The target is bacterial dTDP-3-amino-3,6-dideoxy-alpha-D-galactopyranose 3-N-acetyltransferase.

Target sequence: MSSSQPKFKIHPLADVQTDQIGDGTTIWQFSVVLKGAKIGQNCNINALTLIENDVVLGDNVTIKSGVQVWDGLRIGDNVFVGPNVTFTNDFTPRSKQRPTDFLQTTVEHHASIGANATIIGGITIGQYAMIGAGAVVTKDVSANSLVYGNPAKQHGYVCECGIKLKNYMCENCGAQYKHEQDTIQKIEQEKR

Starting minibinder sequence: SSRRSPEESYALMRELVAAYQAAKENGGSAEELRALKQELVNVAKEAMMYDVEPLSEDFGIDN

Here is the predicted structure of the unmutated complex.
């Protein structure tokens, strides 16, 4: 079944070897997407990115320039990855040693990763988490956490809308949260 | 001259992509794969240095 209109836009100077790309996605110059990669709808894949073969990106993902998305990464919907973020997939690197396993790193939906952060392989970054610029993330990050530093440590929580919470309430959207140990849960408004 | 044109850099980038993919398929060492990837990234960066259009003004507006 043929279509006269492309579902996604690939800059002429990108090298994209998969057609598993959703509608509305744009891939910019000098980006490389290897065969087998799966990219959802309405993604923005900025210039100078590398997306390897065994990578799955959800919908509405932004990958800024200079990011290499290694085999084994799973990135959920609405994730933002800032420029020059480093993902690693070798937990114990040594020169001339071959890794015996590829680590899987999961970035859950709506997480944001600040510029120049380093994400150690084999961890999960929870939904809506916000990773500060330059952070070195060495452990799983729970949902809605604001983390930064080297090594990254939690410095509060963020709303689903991305604004740091004050007293577990969002001044931007009015959402309220309850705090239970190391997590927060949105307090549901009246639902029917 | 010693500098590549943007078109030459793009062509080299594609050659390096093919080499990198072949090395992955043939069980290349981690060191070999890192070296090829680094060269690929360096060539792509070189090509970008001659592109005077800002990404946000071109079409990747991050809003």
């Amino acid at each position: 079944m043929s279509s006269s209109q492309p579902k996604f836009k690939i800059h002429p100077l990108a090298d994209v070897q998969t057609d598993q790309i959703g509608d509305g996605t744009t891939i910019w110059q000098f980006s490389v997407v290897l065969k087998g990669a799966k990219i959802g709808q309405n993604c923005n894949i900025n210039a100078l990115t590398l997306i390897e073969n065994d990578v799955v990106l959800g919908d509405n993902v932004t990958i800024k320039s200079g990011v290499q998305v290694w085999d084994g990464l799973r990135i959920g919907d609405n994730v933002f990855v800032g420029p020059n973020v480093t993902f690693t997939n070798d937990f114990t690197p040594r020169s001339k040693q071959r890794p015996t396993d590829f680590l899987q790193t999961t970035v859950e939906h709506h997480a944001s990763i600040g510029a120049n952060a380093t994400i150690i392989g084999g961890i999960t970054i929870g939904q809506y988490a916000m990773i500060g610029a330059g952070a070195v993330v060495t452990k799983d990050v729970s949902a809605n956490s604001l983390v930064y530093g080297n090594p990254a440590k939690q410095h509060g929580y963020v709303c689903e809308c991305g604004i740091k919470l004050k007293n577990y309430m969002c001044e931007n959207c009015g959402a309220q949260y309850k705090h239970e140990q190391d997590t927060i849960q949105k307090i549901e408004q009246e639902k029917r | 001259s010693s500098r590549r044109s943007p078109e030459e850099s793009y062509a080299l980038m594609r050659e390096l992509v093919a080499a990198y993919q072949a090395a992955k398929e043939n069980g290349g060492s981690a060191e070999e794969l890192r070296a090829l990837k680094q060269e690929l990234v360096n060539v792509a960066k070189e090509a970008m240095m001659y592109d005077v259009e800002p990404l946000s003004e071109d079409f990747g507006i991050d809003n």

All structures and outcomes described here are computed predictions that have not been verified by measurement.

The first mutant, K24L, replaces a helix 1 lysine that forms salt bridges with target Glu52 and Asp71 and a hydrogen bond with target Asn53. It is predicted to leave the binder far less able to bind. No reliable bound arrangement emerges, probably because leucine can supply none of these polar interactions. The starting design remains the parent sequence.

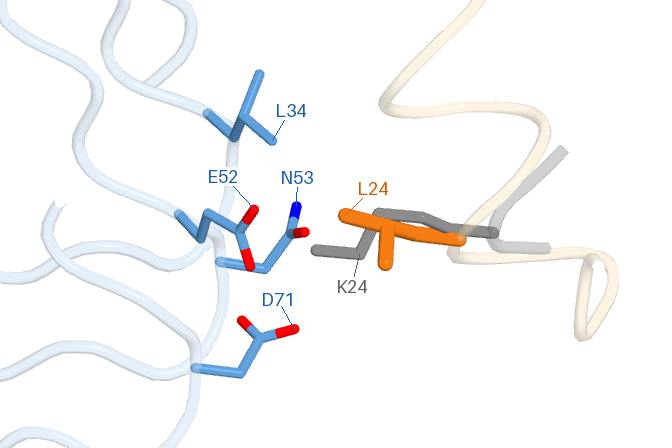
K24L overlaid on the earlier pose near target Leu34, Glu52, Asn53 and Asp71, with the old side chain gray, the new one orange and target residues blue. Only one of the repeated predictions is pictured each time, with dashes for its possible hydrogen bonds; the discussion ignores those that don't recur across predictions.

R14E reverses the charge of a helix 1 residue lying against target Asp15. This makes for a much worse predicted binder. Its placement becomes uncertain, plausibly because the glutamate and the aspartate repel each other.

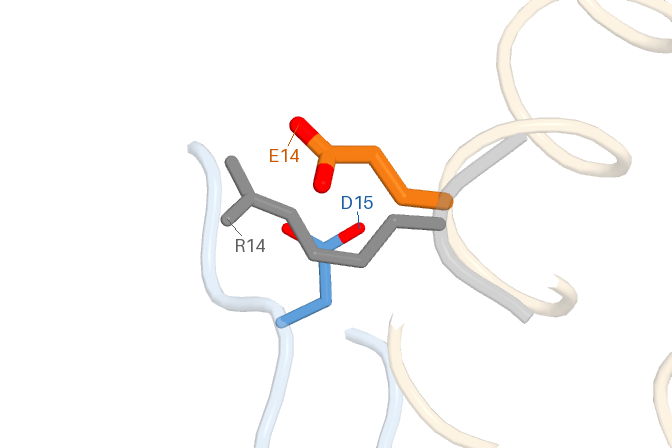
R14E overlaid on the earlier pose beside target Asp15.

The next mutant combines Y10A and D51M. Binder Tyr10, in helix 1, hydrogen bonds to the target backbone at Pro12 and Ala14 and rests against Leu13, Ala14 and Phe30, while binder loop residue Asp51 grazes target Gln29. The modelled hold on the target tightens. Ala10 retains only target Leu13, Met51 meets target Phe30, and binder Arg14 gains a hydrogen bond to the backbone of target Ala14. These gains may outweigh the losses, which include binder Met13 and Lys45 leaving target Val32 and Leu48, respectively. Neither mutation can be credited alone, and both enter the parent sequence.

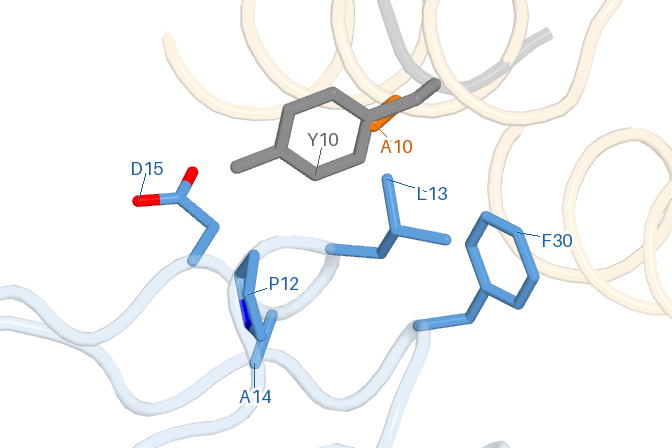
Y10A with target Pro12, Leu13, Ala14, Asp15 and Phe30.

P6S and K37Q alter a helix 1 proline that brushes target Leu13 and Phe30, and a helix 2 lysine that contacts target Leu50 and Trp70 and pairs with Glu52. Predicted affinity falls relative to the parent sequence. Ser6 settles against target Leu13, and Gln37 keeps the lysine's packing without its salt bridge. That loss is a likely cause, although P6S may contribute.

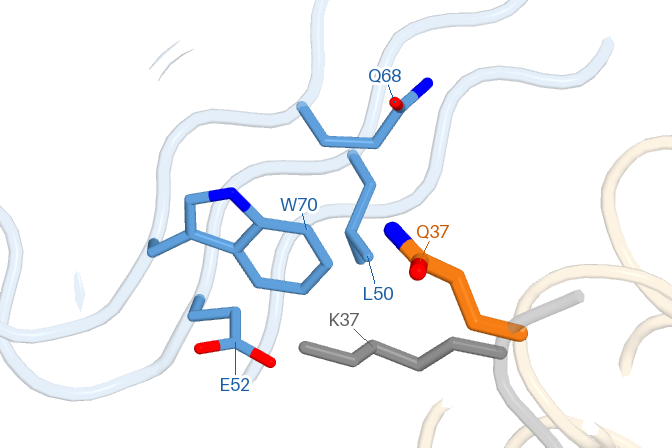
K37Q with target Leu50, Glu52, Gln68 and Trp70.

M13W enlarges a helix 1 residue that sits against target Phe30. The mutant is expected to be a far poorer binder than the parent sequence. Trp13 contacts target Phe30 and Leu50 and hydrogen bonds to the Phe30 backbone, but the binder moves and its Ala10 leaves target Leu13. The indole seems too bulky for the original fit.

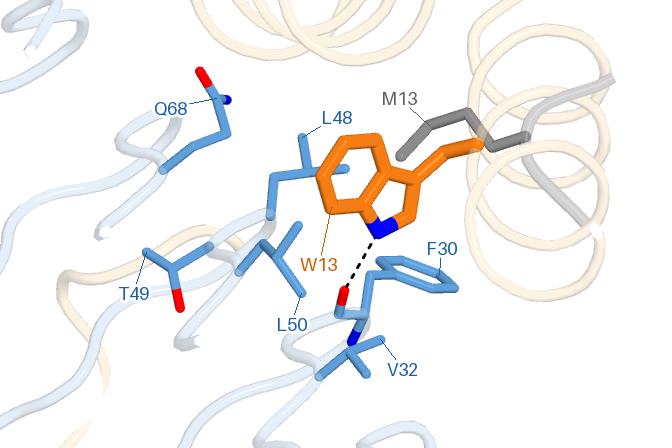
M13W with target Phe30, Val32 and Leu50, the old binder overlaid on the new pose.

E57L changes a loop glutamate that has no lasting contact with the target. In the prediction, it appears neutral. Leu57 is equally unengaged, which may explain why losing the charge matters little.

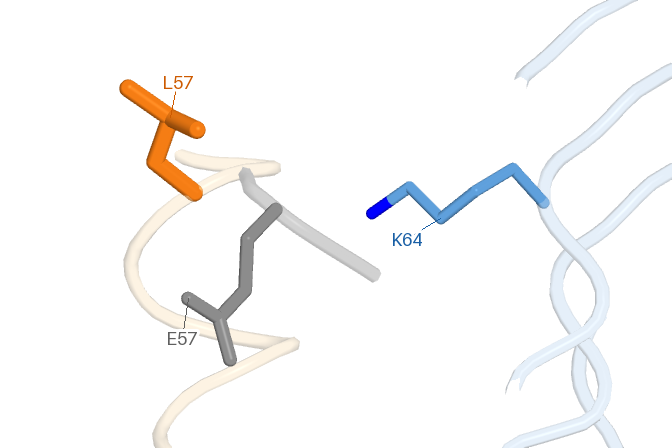
E57L with target Lys64.

D58E lengthens a loop aspartate that leans on target Trp28. It is predicted to leave the binder about as able to bind as before. Glu58 only skims the tryptophan, suggesting that this contact contributes little.

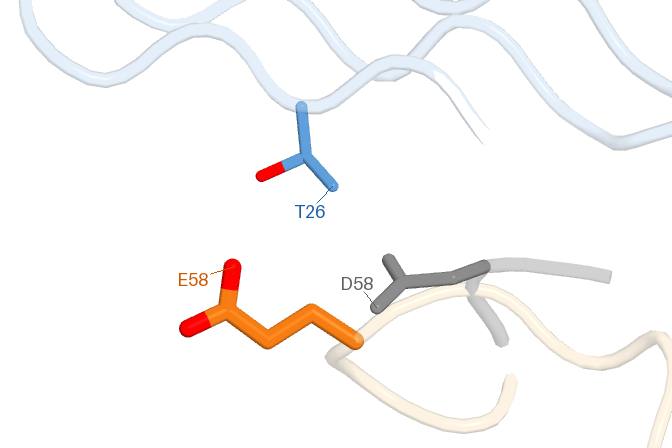
D58E with target Thr26, the old binder overlaid on the new pose.

A47G removes a helix 2 methyl group that touches target Phe30. This makes for a better predicted binder. Gly47 hardly reaches the ring, but binder Ala44 now meets it, binder Met13 regains target Val32, and binder Gln21 trades contact with target Leu34 for a hydrogen bond to Asn53. Although glycine usually destabilizes helices, the freed space may let both helices seat better. A47G joins the parent sequence.

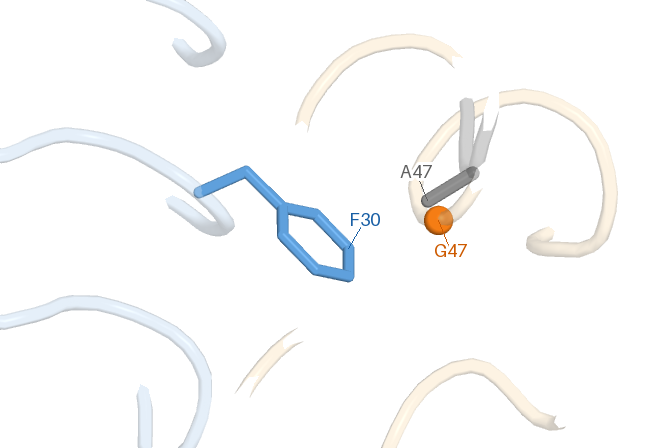
A47G with target Phe30.

V17M and E25Q both lie in helix 1, where Val17 rests on target Val32 and Glu25 lightly touches target Lys35. The modelled hold becomes much looser. Met17 spreads across target Val32, Leu34 and Leu50, Gln25 has no stable partner, and the binder is displaced, separating its Met13 from target Val32. Crowding by the longer methionine is plausible, but cannot be separated from the loss of charge.

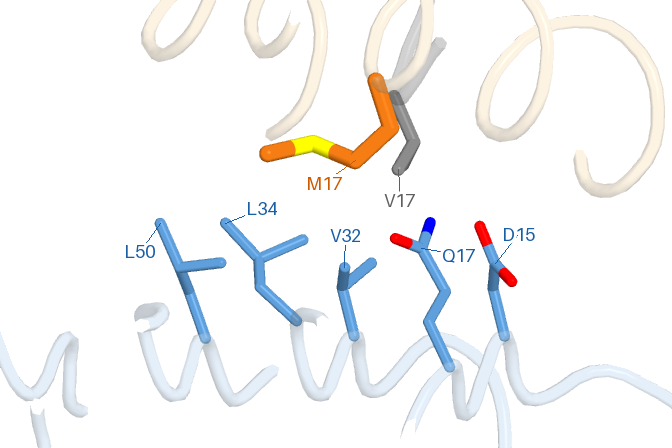
V17M with target Asp15, Gln17, Val32, Leu34 and Leu50.

E7I replaces a helix 1 glutamate in marginal contact with target Leu13. Computed affinity falls. The binder repositions, yet Ile7 makes the same faint contact, so the contacts do not explain the decline.

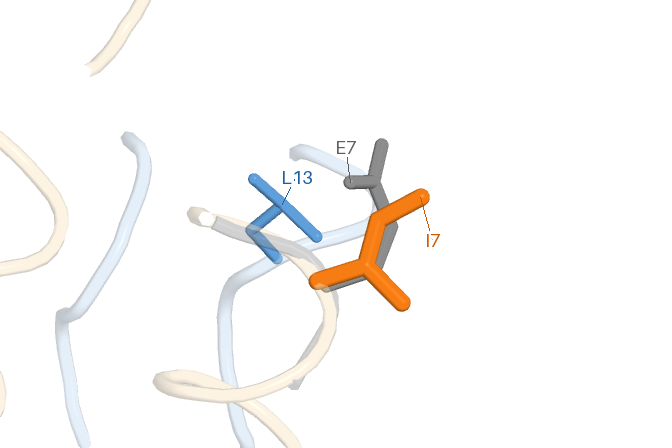
E7I with target Leu13.

F59H alters a loop phenylalanine that has no persistent target contact in the parent sequence. The mutant is predicted to be a roughly equivalent binder. His59 brushes target Trp28 and Gln29, while the binder moves and its Met13, Ala44 and Met51 lose target Val32, Phe30 and Gln29, respectively. Why these losses cost so little is unclear.

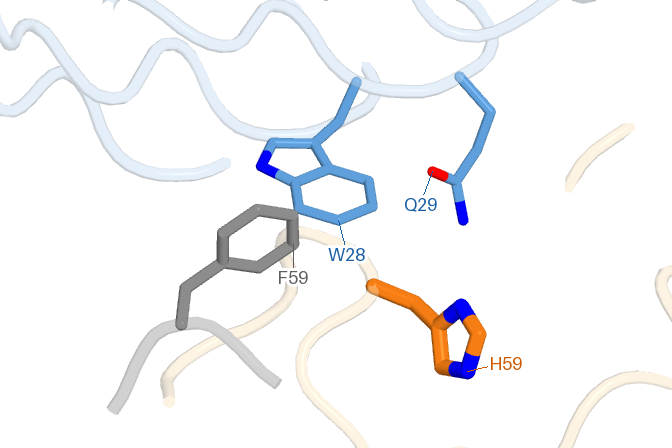
F59H with target Trp28 and Gln29, the old binder overlaid on the new pose.

S56T and I61A change two loop residues, neither of which consistently reaches the target. Together they appear neutral for predicted binding. Binder Val17 picks up target Asp15, but both new side chains stay unengaged, consistent with a peripheral role.

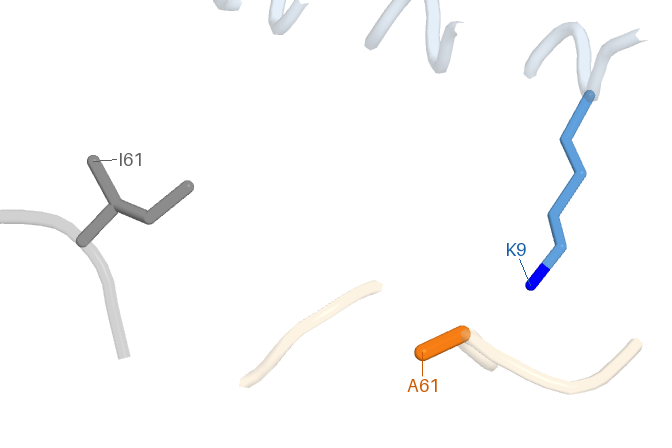
I61A with target Lys9, the old binder overlaid on the new pose.

K37M and L40F modify helix 2, where Lys37 contacts target Leu50 and pairs with Glu52, and Leu40 grazes target Val32. The mutant is expected to be less able to bind. Met37 meets target Trp70 and Phe40 takes up target Leu50. As the binder shifts, its Tyr20 loses packing against target Glu52 and its Gln21 loses the bond to target Asn53. The missing salt bridge is again a possible cause, as is the added bulk.

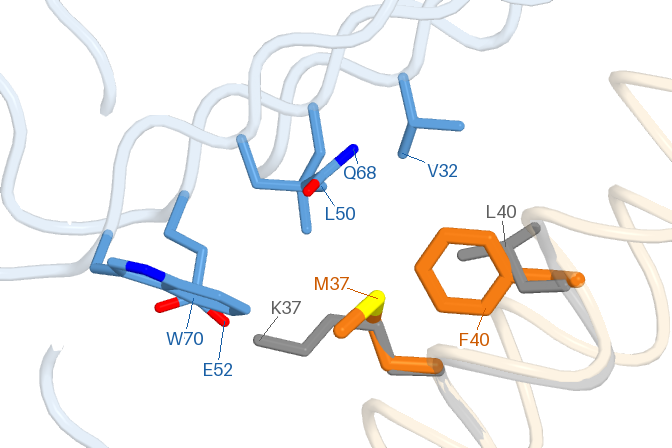
K37M and L40F with target Val32, Leu50, Glu52, Gln68 and Trp70.

K24N and F59Y replace the lysine that links target Glu52, Asn53 and Asp71, along with the unengaged loop phenylalanine. They make for a worse predicted binder. Asn24 scarcely reaches target Asn53, Tyr59 replaces binder Met51 against target Gln29, and binder Tyr20 loses both its hydrogen bond and its packing with target Glu52. Taken with K24L, this suggests that position 24 needs lysine's reach and charge.

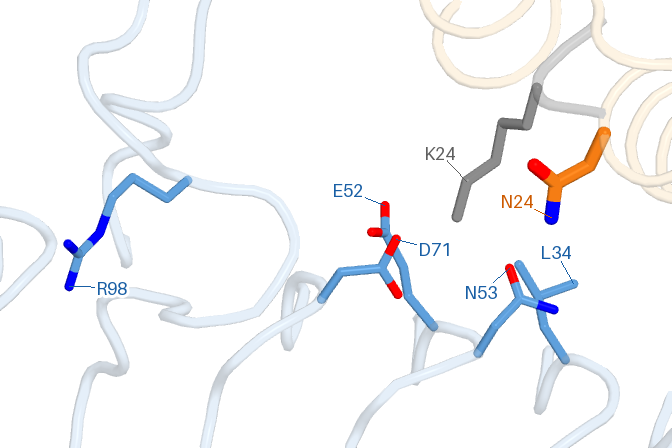
K24N with target Leu34, Glu52, Asn53, Asp71 and Arg98.

Q21D substitutes aspartate for the helix 1 glutamine that hydrogen bonds to target Asn53. The computed hold is far looser. Asp21 only skims target Gln17 and Leu34, and binder Met51 loses target Gln29. The shorter side chain probably cannot reach its former partner, and it brings negative charge toward an already acidic patch.

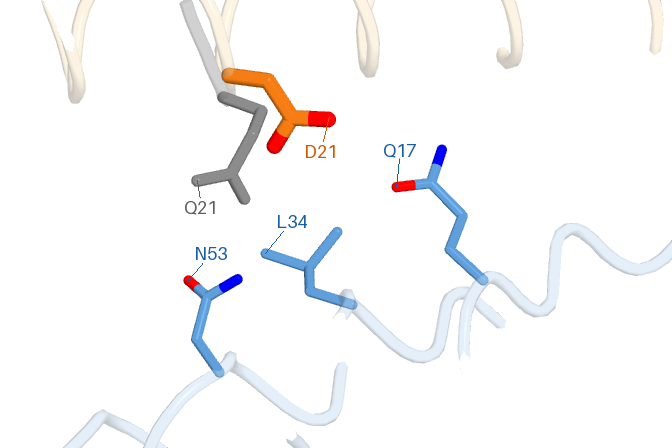
Q21D with target Gln17, Leu34 and Asn53.

A30Y enlarges a helix 2 alanine that has no regular target contact. Predicted affinity stays about level. Tyr30 just brushes target Trp70, apparently finding room but little to grip.

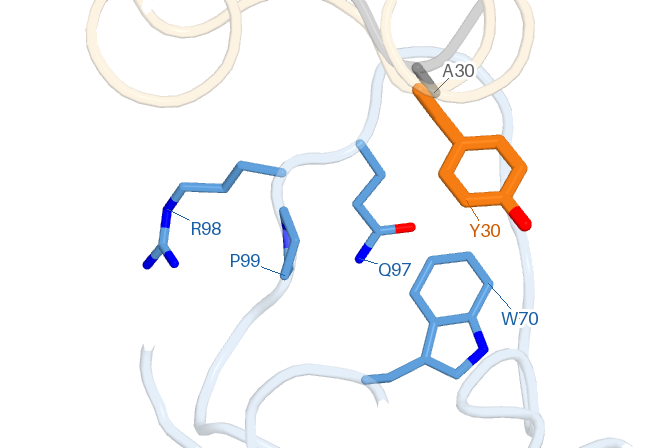
A30Y with target Trp70, Gln97, Arg98 and Pro99.

A44Y makes the same substitution at a helix 2 alanine that lies against target Phe30. The mutant is modelled as a far poorer binder. Tyr44 contacts target Leu48, Thr49, Leu50 and Gln68, and the displaced binder forms new hydrogen bonds through its Lys37 and Lys45. However, binder Met13 loses target Phe30 and Val32, and binder Tyr20 loses target Leu34. The large ring likely levers helix 1 away from these hydrophobic partners.

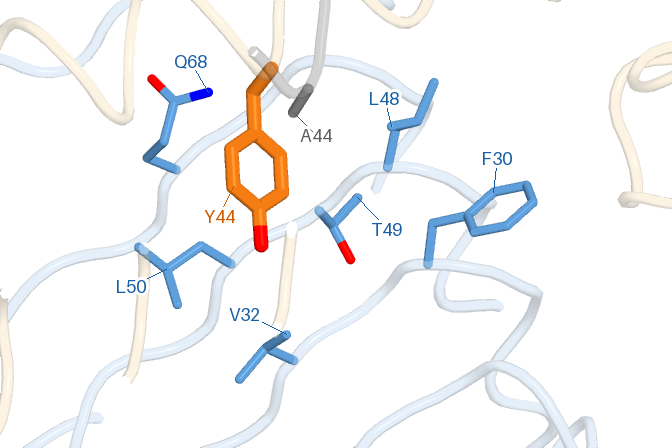
A44Y with target Phe30, Leu48, Thr49, Leu50 and Gln68, the old binder overlaid on the new pose.

The best design carries Y10A, A47G and D51M. It is predicted to bind far better than the starting design, with a confidently modelled interface.

Final sequence: SSRRSPEESAALMRELVAAYQAAKENGGSAEELRALKQELVNVAKEGMMYMVEPLSEDFGIDN

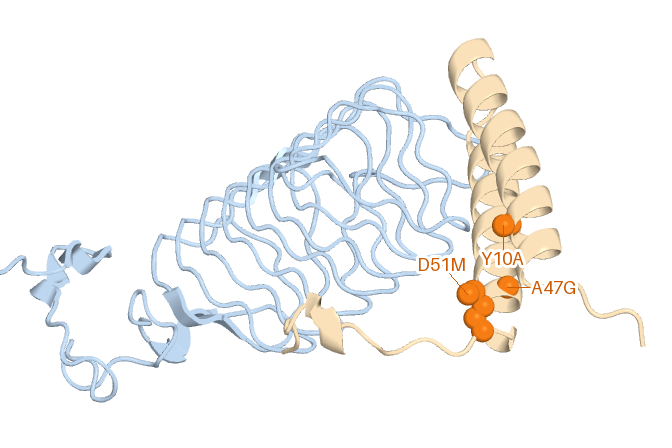
The final complex, with the target pale blue, the binder pale orange and the side chains changed by Y10A, A47G and D51M as orange spheres.

The predictions favor a binder that covers the hydrophobic surface around target Leu13, Phe30, Val32 and Leu48 without crowding it. Flexible, nonpolar Met13, Met48 and Met51 on the binder surround target Phe30, accompanied by compact Val17 and small residues at binder positions 10, 44 and 47. Of the retained mutations, only A47G is tested alone. At the polar patch of target Glu52, Asn53 and Asp71, the predictions favor long, positive side chains at binder position 24 and probably 37, with hydrogen bonds from binder Tyr20 and Gln21. They also favor keeping binder Arg14 beside target Asp15.

Binder position 30 and the tested loop positions from 56 to 61 appear tolerant but offer little gain. The changes to avoid, on these predictions, are acidic residues at binder positions 14 and 21, loss of the lysine salt bridges, isoleucine at 7, and added bulk at 13, 44 and possibly 17, where larger side chains make new contacts but displace the binder.